User: The target is the S1 motif domain of exoribonuclease 2 from Pasteurella multocida: KPTFQAEIQDVMRGGLRVQLLANGAPMFIPASLIHDNKEAIQVNTDTLTLSIQGEVKYKLGDIIQVQLLDVKEETRSIVGTLC
The starting minibinder is: GFLKELKKILKKIGKYLKKDKKKVLKLADKLEALAKKYGLEEPNESARLRINFLVNAVETGIMSKKQLKDSLKFFKEDSIERGEKGLAAQAAAQ

Structure prediction before any mutation:
Amino acid sequence: KPTFQAEIQDVMRGGLRVQLLANGAPMFIPASLIHDNKEAIQVNTDTLTLSIQGEVKYKLGDIIQVQLLDVKEETRSIVGTLC
Amino acid sequence: GFLKELKKILKKIGKYLKKDKKKVLKLADKLEALAKKYGLEEPNESARLRINFLVNAVETGIMSKKQLKDSLKFFKEDSIERGEKGLAAQAAAQ
């Protein structure tokens, strides 16, 4: 399964928006696919960091590895998940 | 005002998400237009991507009912929070 490098461009309680380094394509990574317990996820909207069980895991500007889950030409959407 | 209109659009997105994807996509257009009307710069990629994700999740079944419900809830909450911060920033600049 191919993986891609992406830069985190937005951190939200609902997930991460990232941009693929290779082609600039935007991708959304839903929080429910980051961790199965939503109560364990904390987002600090001032520092744009996402923590899991009190540990900062993702922050604005991080380069992370992602996988494509679904690409829909009809809606021009890319959905991904973390590796 | 803006927040009242925003909440109405978000409520309709939730209402039609499983029933009429074309209406949901039109509601996404209304959300973008609303933000522009009030000068609240939102990089539309986050909001548009999330709505597209929700529509696709319904069509493909890649998420459980609980995951989908939580994703919709988070989208509404994030949208309202971003709107409130945008309005506060505009007021501070005045």
Where do they meet?

Advisor: Binder helix 3 lies across the target's strands, contacting Met12, Arg17, Phe28 and Val79. Helix 4 runs past the target's Arg13–Gly14 loop, Lys38, Thr45 and Asp46. All structures and outcomes here are computed predictions, untested by experiment.

User: Taking the starting binder as the incumbent, the best so far, determine whether binding rises after p.Leu25Glu/p.Arg50Met/p.Asp78Asn.

Advisor: No, predicted binding falls. In the incumbent, Leu25 in helix 2 rests on target Thr75, Arg50 in helix 3 on target Met12 and Phe28, and Asp78 in helix 4 hydrogen-bonds to the target's Arg13–Gly14 backbone. This design has no reliable placement, and no single replacement can be blamed.

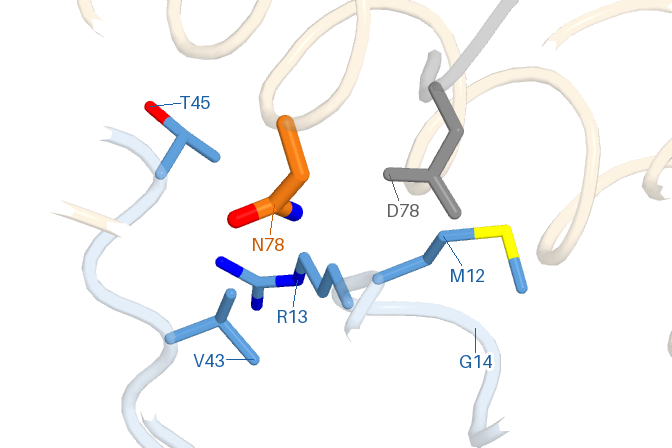
The p.Asp78Asn replacement, overlaid on the earlier pose near target Met12, Arg13 and Gly14, with the old side chain gray, the new one orange and target residues blue. Dashes in these pictures mark polar contacts in a single prediction; the text goes by what most predictions agree on, which may be fewer bonds.

User: Say what p.Lys85Leu does to the interaction with the target.

Advisor: It loosens the predicted interaction. Lys85 in helix 4 hydrogen-bonds to target Thr45 and forms a salt bridge with target Asp46. Leucine can do neither, which may explain why the design finds no dependable pose.

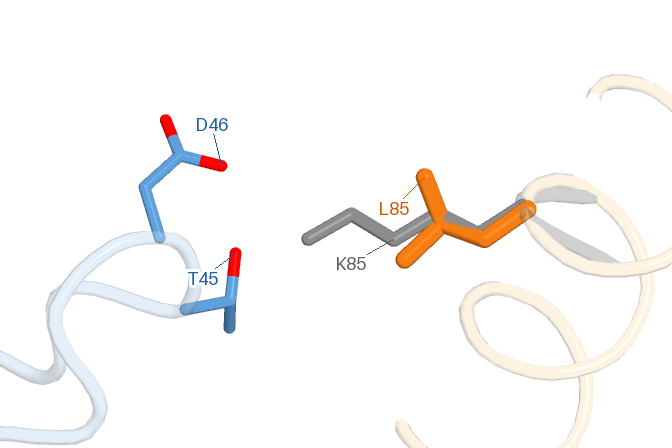
The p.Lys85Leu replacement, overlaid on the earlier pose by target Thr45 and Asp46.

User: Suppose p.Asp78Asn were present alone. Would this become a poorer binder?

Advisor: Yes, a poorer one in the prediction, with an uncertain placement. Asparagine keeps aspartate's size but loses its charge, so the target's Arg13–Gly14 backbone probably prefers a carboxylate, the stronger hydrogen-bond acceptor.

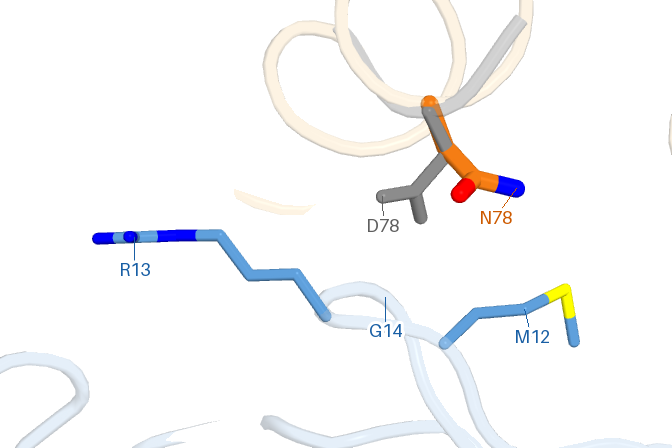
The p.Asp78Asn replacement, overlaid on the earlier pose by target Met12, Arg13 and Gly14.

User: Will p.Phe53Ser let the binder engage the target more strongly?

Advisor: Yes, far more strongly, as modelled. Phe53 in helix 3 packs against target Phe28, Pro30 and Val79, which serine only grazes. However, binder Leu49 now reaches target Met27 and Phe28, and binder Met63 reaches target Pro30, although contacts including the Lys85 salt bridge lapse. The ring may have kept its neighbours from settling. This design becomes the incumbent.

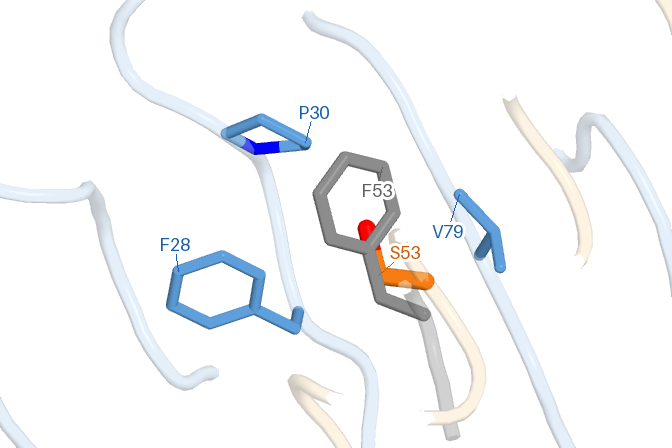
The p.Phe53Ser replacement beside target Phe28, Pro30 and Val79.

User: Determine whether binding rises after p.Asp78Tyr.

Advisor: No, predicted binding falls steeply. Asp78 now lies against target Met12 and hydrogen-bonds to the target's Gly14 backbone; with tyrosine, no trustworthy pose emerges. Like asparagine, it lacks the charge, and its bulk probably adds to the trouble.

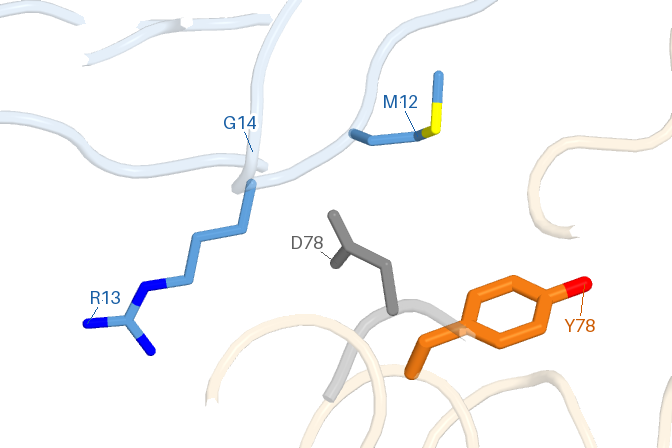
The p.Asp78Tyr replacement, overlaid on the earlier pose by target Met12, Arg13 and Gly14.

User: Say what p.Arg50Gln does to the interaction.

Advisor: It tightens the predicted interaction and is carried forward. Glutamine covers target Met12 and Phe28 as arginine did. Binder Ser46 regains contact with target Asp10 and Met12, while Leu49 loses some packing. A shorter, neutral side chain may suit this nonpolar patch near the target's arginines.

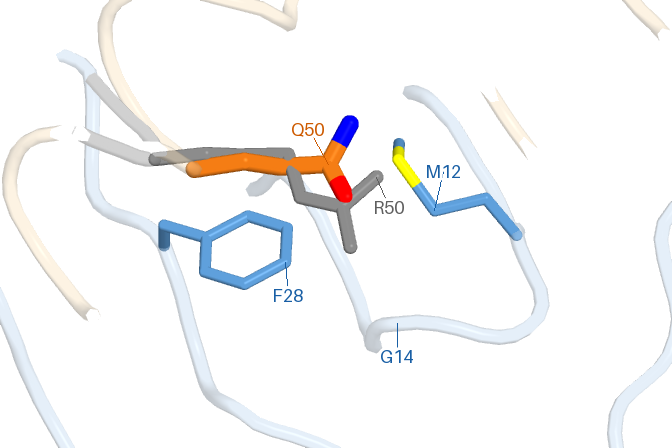
The p.Arg50Gln replacement beside target Met12, Gly14 and Phe28.

User: Suppose p.Phe74Asp were present. Would this become a poorer binder?

Advisor: No, a better one by prediction, and the new incumbent. Phe74 in helix 4 leans on target Arg13, Gly14 and Lys38. Aspartate still touches the first two and forms a salt bridge with Lys38, while binder Lys73 no longer sits near that like charge. An acid appears to complement this positive patch.

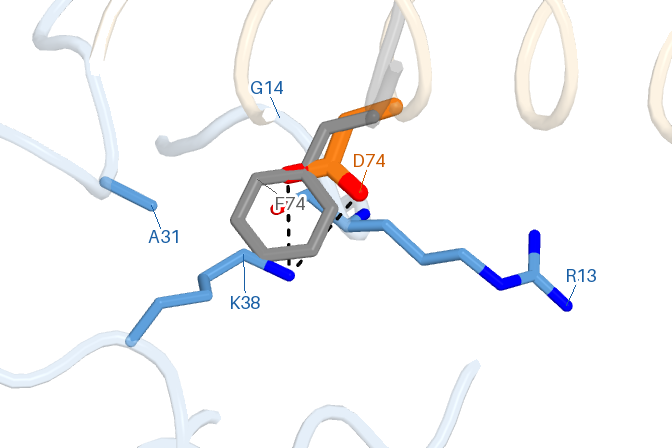
The p.Phe74Asp replacement beside target Arg13, Gly14 and Lys38.

User: Will p.Glu77Ala let the binder engage more strongly?

Advisor: No, about as strongly in the model, so the incumbent stays. Both side chains at this helix 4 position only brush target Arg13, suggesting that the charge contributes little.

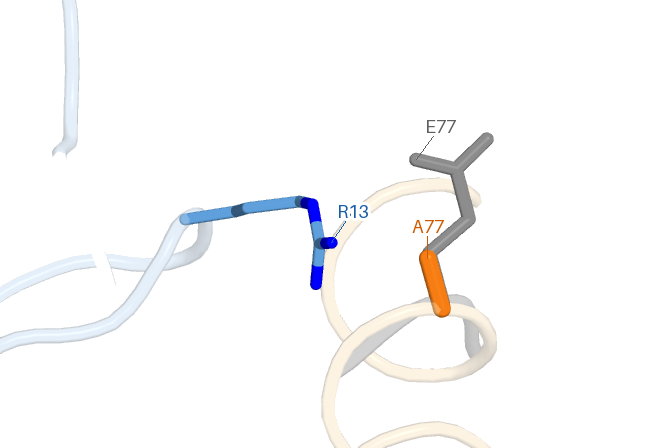
The p.Glu77Ala replacement near target Arg13.

User: Determine whether binding rises after p.Ser53Phe.

Advisor: No, predicted binding falls. Serine touches target Phe28, and the restored ring adds target Pro30 and Val79. But binder Ile62, Met63 and Gln67 lose their contacts with target Leu33, Pro30 and Ser32, respectively. Again, bulk here seems to cost contacts elsewhere.

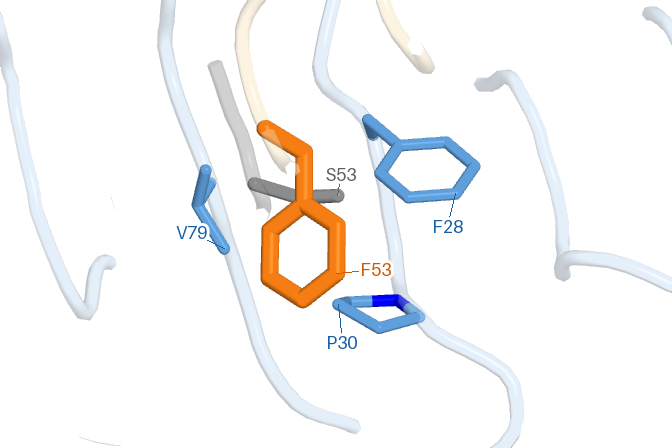
The p.Ser53Phe replacement beside target Phe28, Pro30 and Val79.

User: Say what p.Asn52Gly/p.Gln67His/p.Asp74Phe does to the interaction.

Advisor: It loosens the predicted interaction. Glycine in helix 3 gives up most of Asn52's contact with target Thr75. Histidine in helix 4 trades a hydrogen bond to the target's Ser32 backbone for one to target Asp36. Phe74 touches target Lys38 without the salt bridge. That loss fits the earlier comparison at 74, but the three effects cannot be separated.

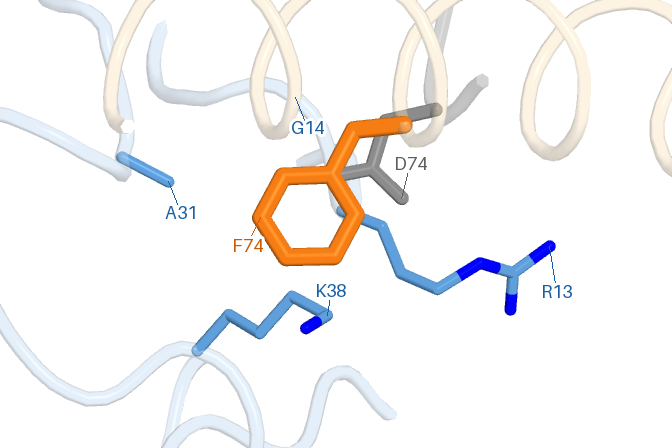
The p.Asp74Phe replacement beside target Arg13, Gly14, Ala31 and Lys38.

User: Suppose p.Glu77Gln were present. Would this become a poorer binder?

Advisor: No, it is predicted to be about as good, and the incumbent stands. Glutamine rests against target Arg13, which glutamate hardly reaches, to no evident benefit.

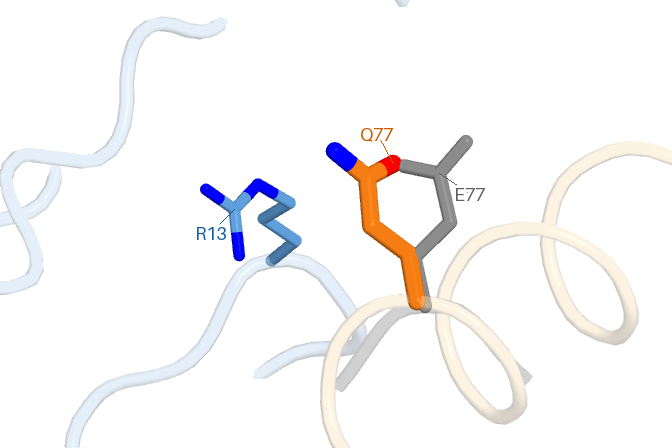
The p.Glu77Gln replacement near target Arg13.

User: Will p.Glu81Asp let the binder engage more strongly?

Advisor: No, about as strongly, as computed, so it is not kept. The shorter acid in helix 4 retains the salt bridge with target Arg13 but drops the hydrogen bond to target Thr45, which appears dispensable.

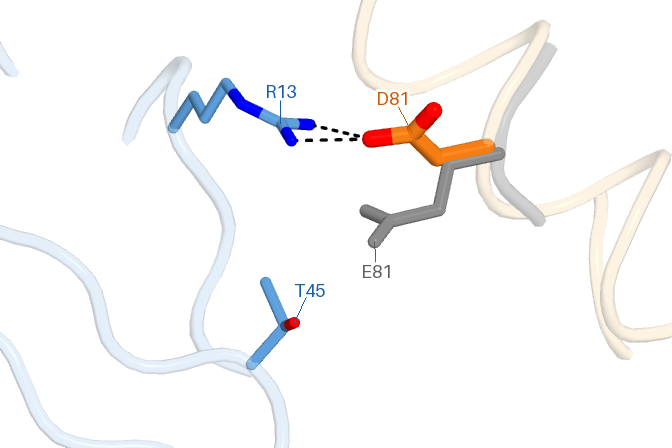
The p.Glu81Asp replacement beside target Arg13 and Thr45.

User: Determine whether binding rises after p.Lys12Glu/p.Asn56Phe/p.Glu77Ala.

Advisor: Yes, predicted binding rises, and all three enter the incumbent. Asn56 in helix 3 only skims target Asp70, Lys72 and Val79, whereas phenylalanine packs against target Leu69, Asp70 and Val79. Position 12 in helix 1 has no steady contact either way, and Ala77, still grazing target Arg13, was neutral alone. The new packing plausibly outweighs losses such as binder Lys21's salt bridge with target Glu74, though no design isolates it.

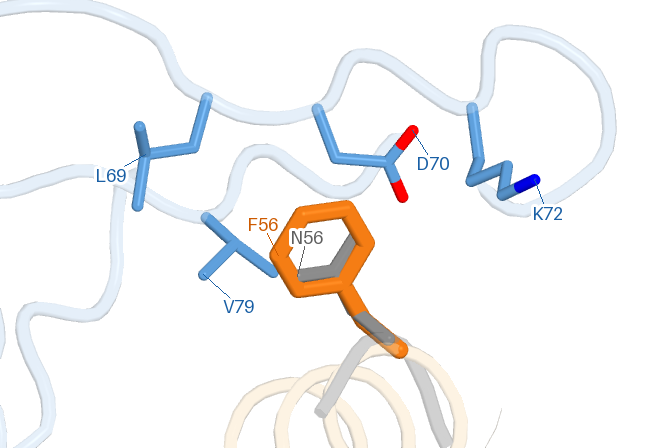
The p.Asn56Phe replacement beside target Leu69, Asp70, Lys72 and Val79.

User: Say what p.Gln90Arg does to the interaction.

Advisor: Nothing notable; the predicted interaction holds, as does the incumbent. Neither residue, late in helix 4, makes lasting contact with the target.

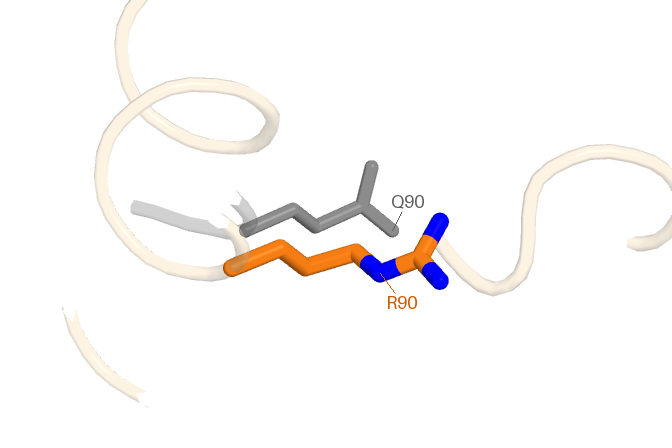
The p.Gln90Arg replacement, with no target residue close enough to draw.

User: Suppose p.Glu32Asp were present. Would this become a poorer binder?

Advisor: No, about as good in the prediction, and it is not adopted. Both acids in helix 2 stay clear of the target. Binder Glu45 loses its salt bridge with target Arg17, without apparent cost.

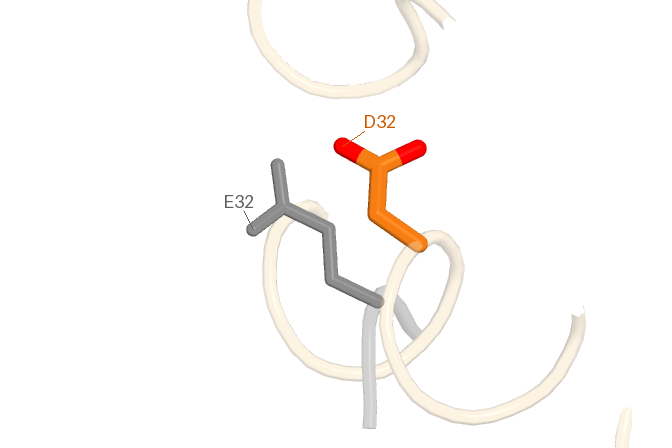
The p.Glu32Asp replacement, with no target residue nearby.

User: Will p.Lys18Phe let the binder engage more strongly?

Advisor: No, about as strongly, by the model. Neither residue in this loop holds on to the target. Binder Asn52 gains a hydrogen bond to target Thr75 and binder Met63 reaches target Leu33, but the incumbent stays.

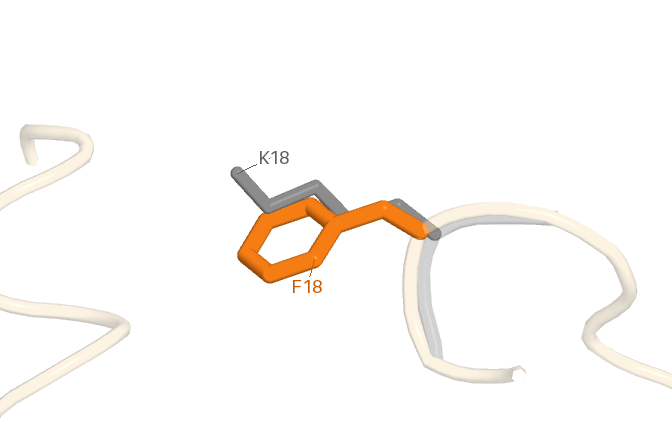
The p.Lys18Phe replacement, with no target residue in range.

User: Determine whether binding rises after p.Glu42Asp/p.Pro43Leu/p.Lys76Gln.

Advisor: No, predicted binding stays flat, leaving the incumbent in place. Loop positions 42 and 43 and helix 4 position 76 lack steady target contacts before and after. Shifts elsewhere, including a salt bridge from binder Glu59 to target Lys72, bring no net gain.

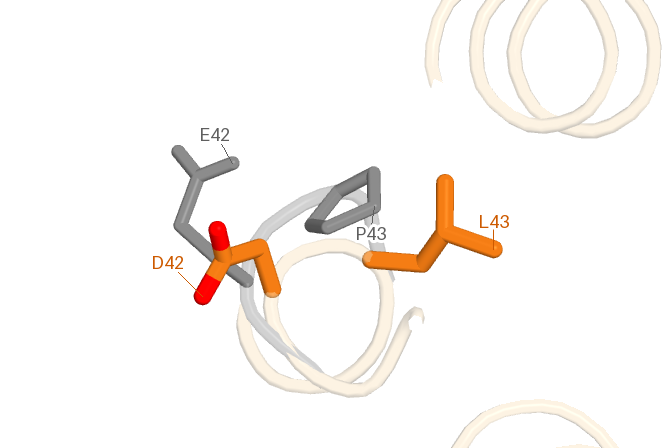
The p.Glu42Asp/p.Pro43Leu replacements, with no target residue close enough to draw.

User: Say what p.Lys85Arg does to the interaction.

Advisor: Nothing notable; the modelled interaction holds, and lysine stays. Arginine preserves the salt bridge with target Asp46, which has returned in the incumbent, and adds hydrogen bonds to target Thr45. Given the leucine result, either long, basic side chain seems to suit this polar spot.

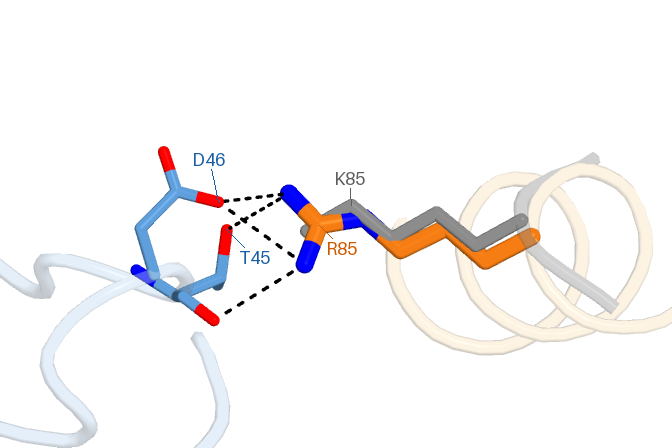
The p.Lys85Arg replacement beside target Thr45 and Asp46.

User: Suppose p.Asp74Leu were present. Would this become a poorer binder?

Advisor: Yes, a far poorer one, as predicted. Leucine still touches target Arg13, Gly14 and Lys38, but the salt bridge is gone, and new contacts elsewhere do not compensate. Together with phenylalanine, this suggests the patch rewards negative charge over nonpolar packing.

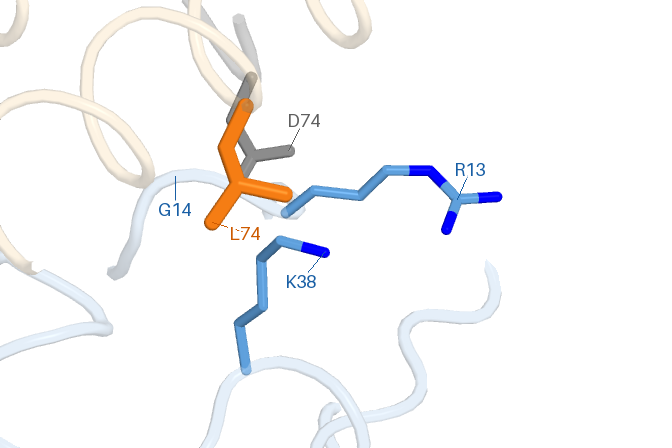
The p.Asp74Leu replacement beside target Arg13, Gly14 and Lys38.

User: Which design is best overall?

Advisor: The incumbent, carrying p.Lys12Glu/p.Arg50Gln/p.Phe53Ser/p.Asn56Phe/p.Phe74Asp/p.Glu77Ala. It is predicted to bind far better than the starting binder, with a confidently modelled interface.
Its sequence is: GFLKELKKILKEIGKYLKKDKKKVLKLADKLEALAKKYGLEEPNESARLQINSLVFAVETGIMSKKQLKDSLKDFKADSIERGEKGLAAQAAAQ

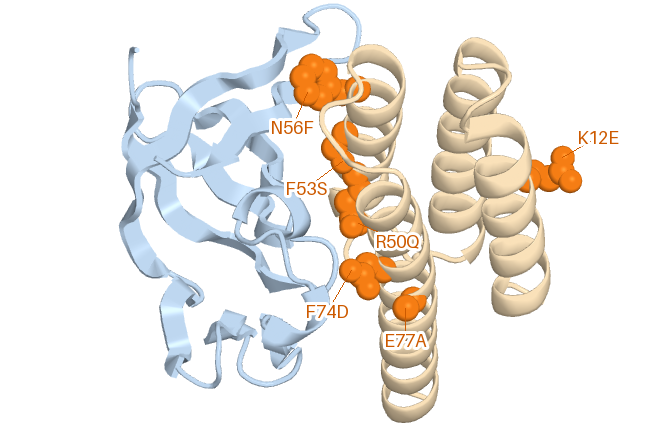
The final complex, with the target pale blue, the binder pale orange and side chains that differ from the start as orange spheres.

User: What does this target want from a binder?

Advisor: Along helix 4, the predictions favor complementary charges: Asp74 against target Lys38, Asp78 at the target's Arg13–Gly14 loop, either acid at 81 by target Arg13, and lysine or arginine at 85 by target Asp46. Binder Arg82 also pairs with target Asp10, though no replacement tests it.

Along helix 3, they favor neutral Gln50 over target Met12 and Phe28, and small Ser53, which seems to let binder Ile62, Met63 and Gln67 reach the target. Phe56 against target Leu69 and Val79 is probably helpful too. Position 77 and the positions tried away from the interface appear tolerant.

They disfavor phenylalanine at 53, nonpolar residues at 74, asparagine or tyrosine at 78, and leucine at 85.